# Editing a minibinder against a bacterial cupin protein

The target was a bacterial (S)-ureidoglycine aminohydrolase cupin domain-containing protein: MKTLNDWVLLNQHAVSPTPLTPPAERIKAGNPEQTLWNHYSDPSQQFHVGFWACEPGRWAIHYTEHEYCQLLEGDVVIHDSLGGQLALKPGDQFVIPAGFVGQWETLTPCRKVYVIFEPATT

The starting design was a 66-residue minibinder: DTSHYPPKDQEFMRIAEETLRMLFSRLRAVEESPEGNSPAGQAAIARLKSAIEEVGTALFVVRLLR

Structure prediction before any mutation:
Amino acid sequence: MKTLNDWVLLNQHAVSPTPLTPPAERIKAGNPEQTLWNHYSDPSQQFHVGFWACEPGRWAIHYTEHEYCQLLEGDVVIHDSLGGQLALKPGDQFVIPAGFVGQWETLTPCRKVYVIFEPATT
Amino acid sequence: DTSHYPPKDQEFMRIAEETLRMLFSRLRAVEESPEGNSPAGQAAIARLKSAIEEVGTALFVVRLLR
């Protein structure tokens, strides 16, 4: 039986940060060093909730999972594979669907909250 | 589809996913057995859950390098 003691509050200091960097071959510009604070993963390891931050840079992305995001800080431009562009600003909410191919460009240091669903492989 | 990841990451993700499936299967087997209620069974359940979390975290981090 779950109680309120099992709830996960997303307090800034509740988890230790994990540094990330895109593979060098995907980086198009800058040095987009990332930081991850993953607060929750469900027992099946398919549902993840946390925060992510990134320094200015631009790199190629290809999503295999569905991701809800709210941009909390920074200015971002998303580029798709057909030359489309989308400017994102603090407060914007969006879903990146599995199968998206494009580029993430961080113009100023950014931070977002995420909810990720990774589909099962079966 | 993971074909866009570097080959080393593709192999790691394949192995990690298989490892998770095996750990979940073993966890369910212990939880559903009479031994699951014993002190040894509870210790095994705790270790299996810890392994799942560690492998799951590593897999998640590699997937984020997408």

Let's begin with the site. The binder's second helix lay against the target's strands, setting Phe60 among target Asn38, His48, Tyr114 and Ile116, and Leu64 against target Leu20 and Leu36. The binder's last residue, Arg66, reached target Glu65 and Glu67, while its Phe24 and Ile52 met the target loop from Pro43 to Gln45.

All the structures and binding effects here were computed, and none was measured.

## R63I

The first candidate left predicted binding essentially unchanged. Binder Arg63, late in the second helix, had formed a salt bridge with target Glu118, whereas isoleucine only grazed target Thr64, Glu65 and Glu118. That charge pair apparently added little, and the starting design remained the running best.

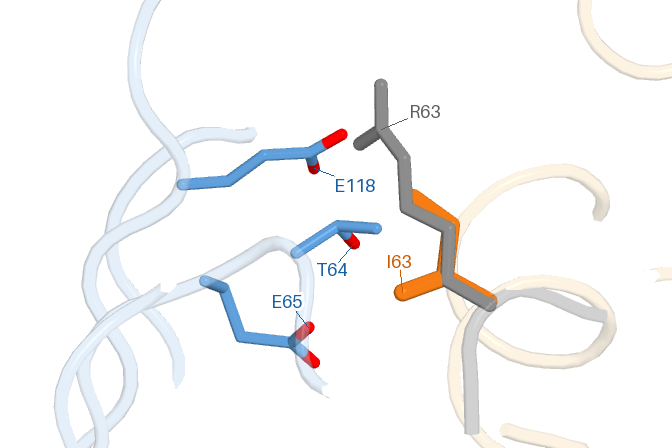
R63I, with the old side chain in gray, the new one in orange, and target Thr64, Glu65 and Glu118 in blue. Here and below, any dashes link polar atoms that lie close in one sampled model; the description keeps to bonds found in a majority of the models.

## G56N

This edit was expected to hurt badly, and it was dropped. Binder Gly56, in the second helix, had just brushed target Gln45; with asparagine, the binder could not be placed reliably. Perhaps there was no room for a larger residue, though we have no dependable structure to confirm that.

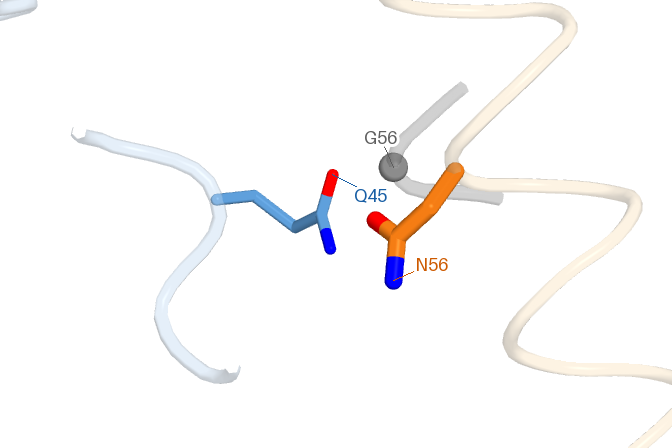
G56N beside target Gln45.

## A51M

The predicted effect was positive, and this candidate became the running best. Neither alanine nor methionine at this second-helix position kept a consistent hold on the target, so the contacts don't explain the gain.

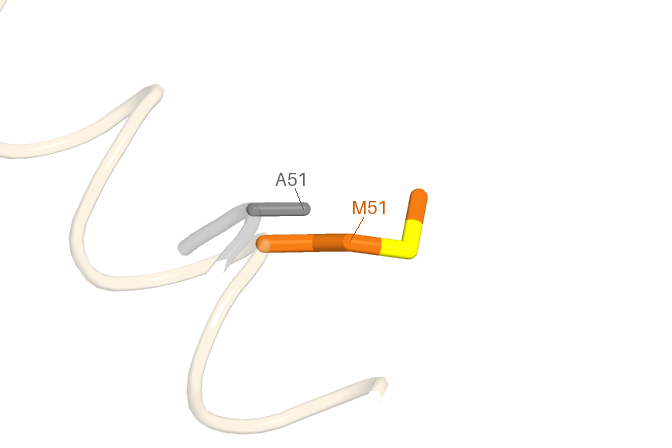
A51M, with no target residue near enough to draw.

## H4F

Predicted binding held about level, and the edit was not kept. His4, in the binder's opening loop, had rested against target His62 and hydrogen-bonded to its side chain and backbone. Phenylalanine gave up those bonds but lay against target His62 and Thr64, suggesting that ring packing could compensate.

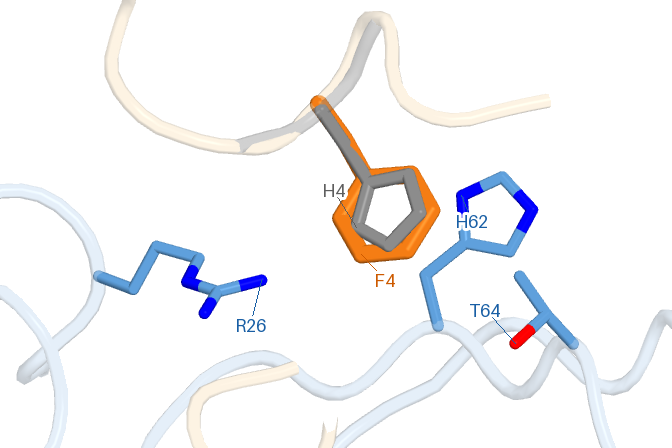
H4F with target Arg26, His62 and Thr64.

## L65R

Predicted binding was far stronger, so L65R joined A51M in the running best. Leu65, at the end of the binder's second helix, had leaned on target Leu20. Arginine instead lay against target Pro23 and hydrogen-bonded to the backbone of Thr21, while the backbone bond to target Arg26 persisted. Binder Phe60 also gained contact with target Leu36. Arginine's long reach and hydrogen-bond donors probably suited this loop's available backbone.

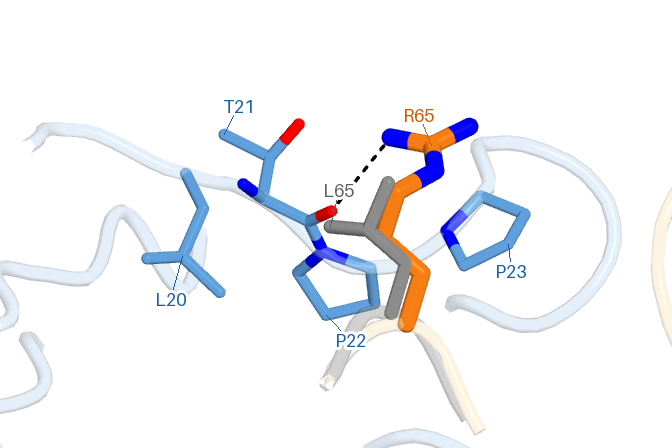
L65R alongside target Leu20, Thr21, Pro22 and Pro23.

## I52Y

Here the predicted effect was strongly negative, and isoleucine stayed. Binder Ile52, in the second helix, had sat against target Gln45. Tyrosine touched both Ser44 and Gln45, but notice the cost: binder Phe24 lost its contacts with target Pro43 and Ser44. The larger ring may have crowded it away.

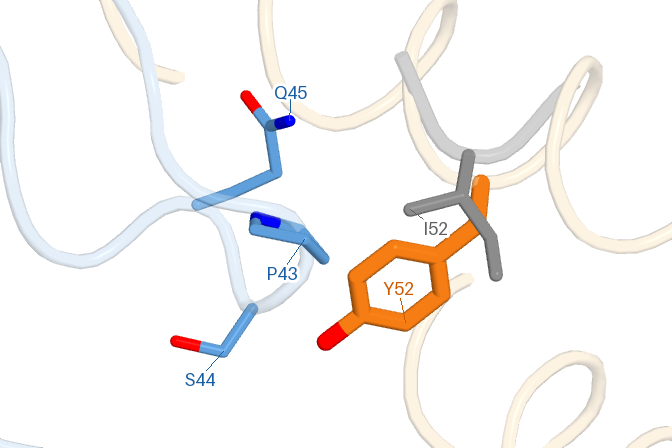
I52Y near target Pro43, Ser44 and Gln45.

## M22E

This candidate was predicted to bind much like the running best, which stood. Neither methionine nor glutamate at this spot in the binder's first helix steadily engaged the target, which may be why the added charge mattered little.

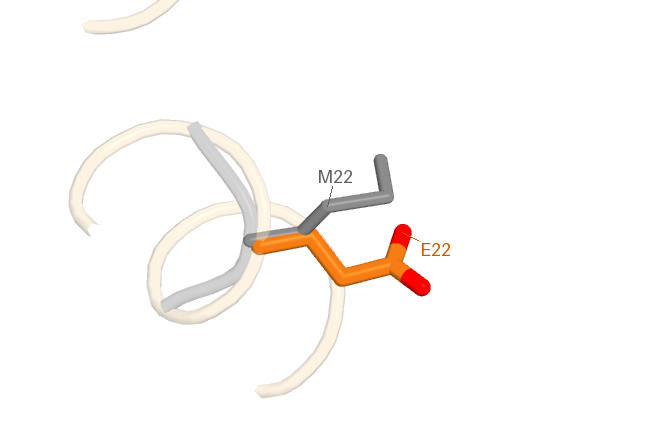
M22E, with no target residue in drawing range.

## H4N

Predicted binding was weaker, and the edit was set aside. In the binder's opening loop, asparagine preserved the backbone bond to target Arg26 and still touched target His62, but lost histidine's hydrogen bonds to that residue. Unlike phenylalanine, it had no ring that might make up the difference.

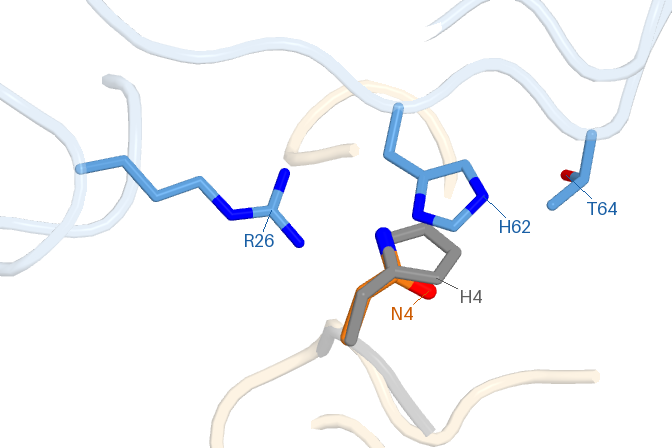
H4N with target Arg26, His62 and Thr64.

## P7K

The predicted effect was neutral, so the running best was unchanged. Exchanging rigid proline for flexible, charged lysine is a substantial chemical change, but here, early in the binder's first helix, neither made lasting contact with the target.

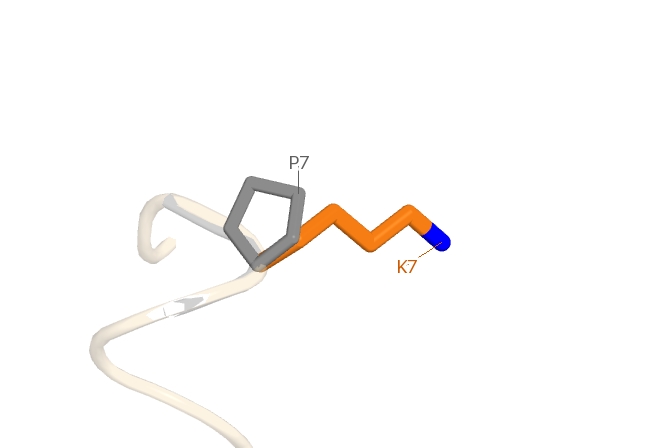
P7K, with no target residue close enough to show.

## T57F

This edit was expected to help, and it was carried forward with A51M and L65R. Binder Thr57, in the second helix, had only skimmed target Gln45. Phenylalanine reached Thr18, Leu36 and Asn38 on the target's strands. Its broad ring plausibly covered surface that threonine could not, extending the patch occupied by binder Phe60.

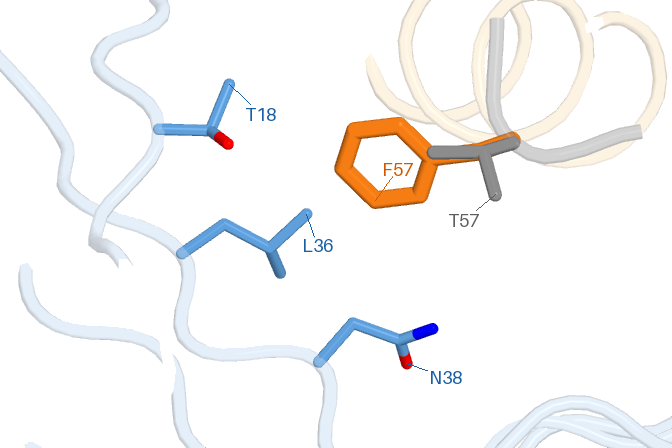
T57F with target Thr18, Leu36 and Asn38.

## H4Q

The predicted effect was negative, and the binder kept His4. Glutamine retained the backbone bond to target Arg26 and rested against both Arg26 and His62, yet made no hydrogen bonds to His62. Taken with asparagine and phenylalanine, this suggests that a flat aromatic ring mattered more in this loop than polarity alone.

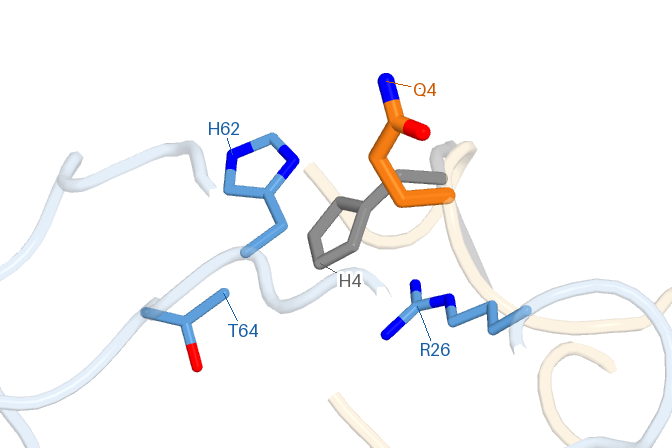
H4Q beside target Arg26, His62 and Thr64.

## R66A

Predicted binding became much weaker, and the candidate was discarded. The binder's terminal Arg66 had lain against target His62 and Tyr63, hydrogen-bonded to Tyr63 and formed a salt bridge with Glu67. Alanine engaged only target Arg26. The losses spread, too: binder Leu64 left target Leu20, and binder Arg65 lost its backbone bond to target Arg26. Arg66 therefore seemed to anchor this whole end, despite the like charge of target Lys112 nearby.

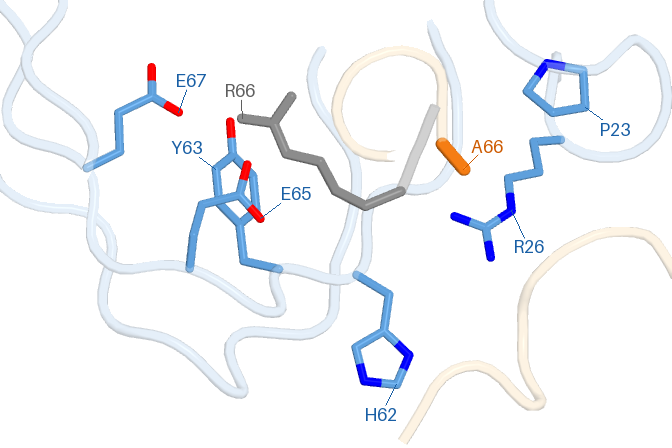
R66A among target Pro23, Arg26, His62, Tyr63, Glu65 and Glu67.

## R65E

This charge reversal was expected to hurt, so arginine remained at the end of the binder's second helix. Glutamate kept the backbone bond to target Arg26 but traded the Thr21 hydrogen bond and Pro23 contact for target Leu20. Binder Arg66 also slipped off target His62. A likely reason is that charged glutamate cannot donate a side-chain hydrogen bond to a backbone carbonyl.

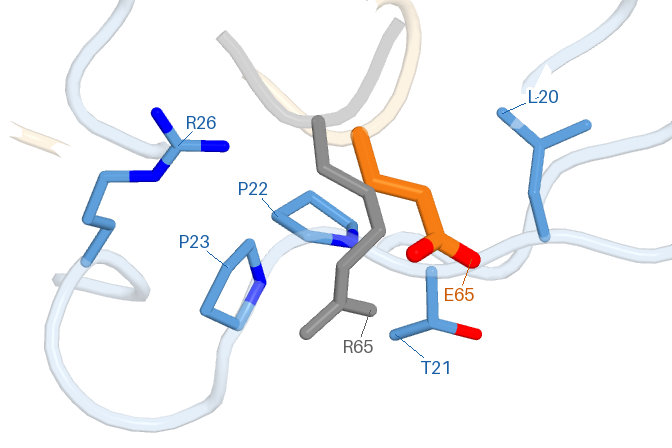
R65E with target Leu20, Thr21, Pro22, Pro23 and Arg26.

## A40E

Predicted binding was about the same, and the edit was not adopted. Binder position 40, in the second helix, had no persistent target contact as either alanine or glutamate, so the new charge presumably had nothing to pair with across the interface.

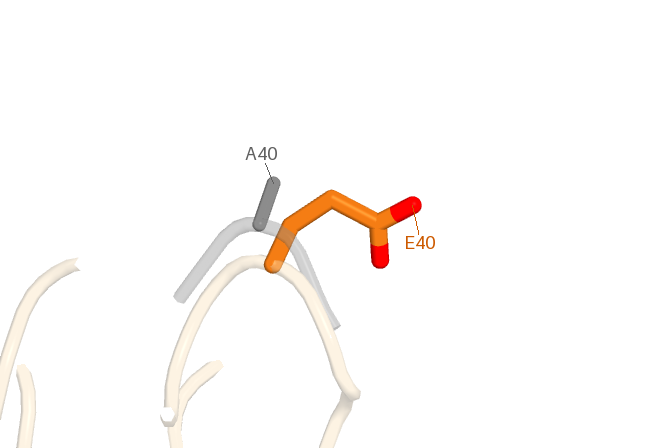
A40E, too far from the target for any of its residues to be drawn.

## F60Y

This candidate had weaker predicted binding, and phenylalanine was retained. Binder Phe60, in the second helix, had nestled among target Leu36, Asn38, His48, Tyr114 and Ile116. Tyrosine added hydrogen bonds to Asn38 and Tyr114 but no longer packed against Leu36 or Tyr114. Accommodating the hydroxyl seemingly cost more in fit than the new bonds repaid.

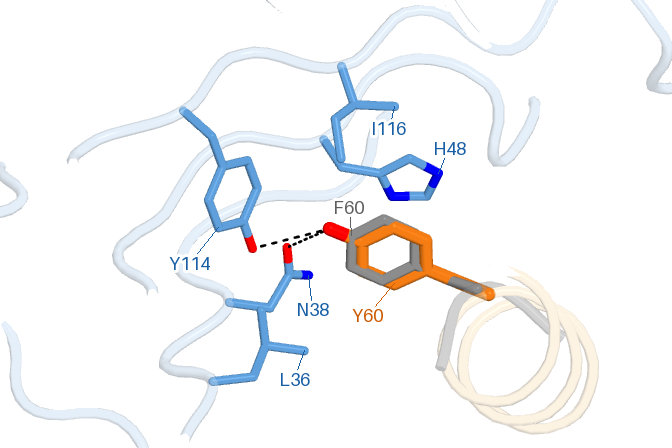
F60Y among target Leu36, Asn38, His48, Tyr114 and Ile116.

## R65L

Restoring the original leucine had a large negative predicted effect, and the running best stood. Binder position 65 returned to target Leu20, giving up the Pro23 contact and the hydrogen bonds to target Thr21 and Arg26. This mirrored L65R and suggested that arginine still mattered with Phe57 in place.

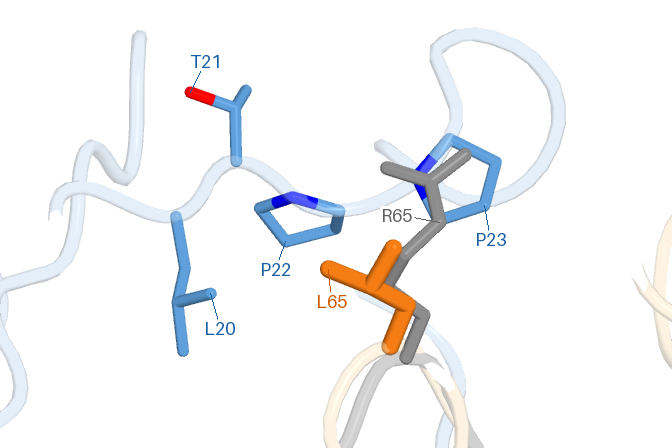
R65L alongside target Leu20, Thr21, Pro22 and Pro23.

## I52E

This edit was expected to hurt greatly and was left out. Where binder Ile52 had fitted against target Gln45, glutamate hardly reached it, and binder Phe24 lost target Ser44. As with tyrosine, replacing this compact hydrophobic side chain appeared to unsettle how both helices met the target loop.

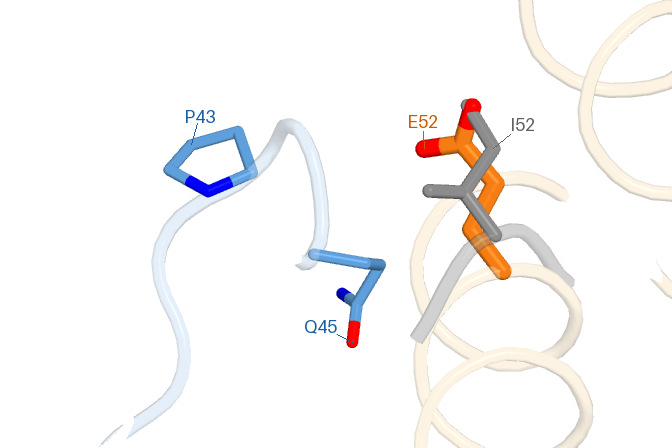
I52E near target Pro43 and Gln45.

## A51M, T57F and L65R together

The overall best carried these three edits: DTSHYPPKDQEFMRIAEETLRMLFSRLRAVEESPEGNSPAGQAAIARLKSMIEEVGFALFVVRLRR

Its predicted binding was far stronger than the starting design's, and its interface was modelled with confidence.

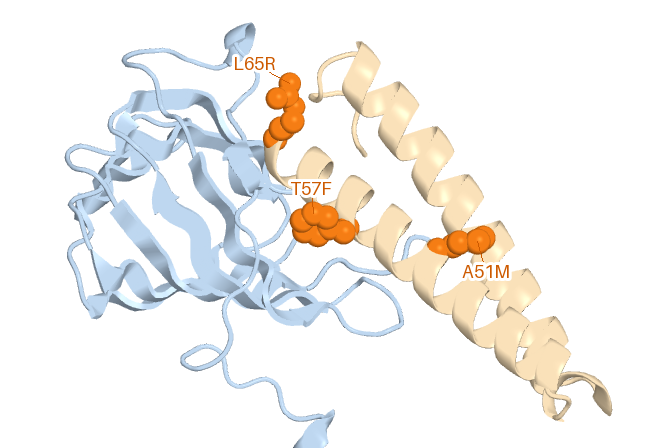
The whole final complex, with the target in pale blue, the binder in pale orange, and the side chains changed by A51M, T57F and L65R as orange spheres.

So what did this target want from a binder? On the target's strands, the predictions favored hydrophobic packing from binder Phe57 and Phe60, beside Val61 and Leu64, which were never edited. At the binder's tip, they favored arginine at 65 to reach the backbone of target Thr21, and arginine at 66 to engage target Tyr63 and Glu67.

Near target Gln45, they favored glycine at binder position 56 and isoleucine at 52, with binder Phe24 left seated on the loop. Binder position 4 did best with a ring, whether histidine or phenylalanine, and methionine was preferred at 51 for no evident reason. The edits at 7, 22, 40 and 63 made little predicted difference.

What the predictions disfavored in the binder was an amide side chain at 4 or 56, a bulky ring or negative charge at 52, a hydroxyl on the ring at 60, leucine or glutamate at 65, and trimming Arg66 to alanine.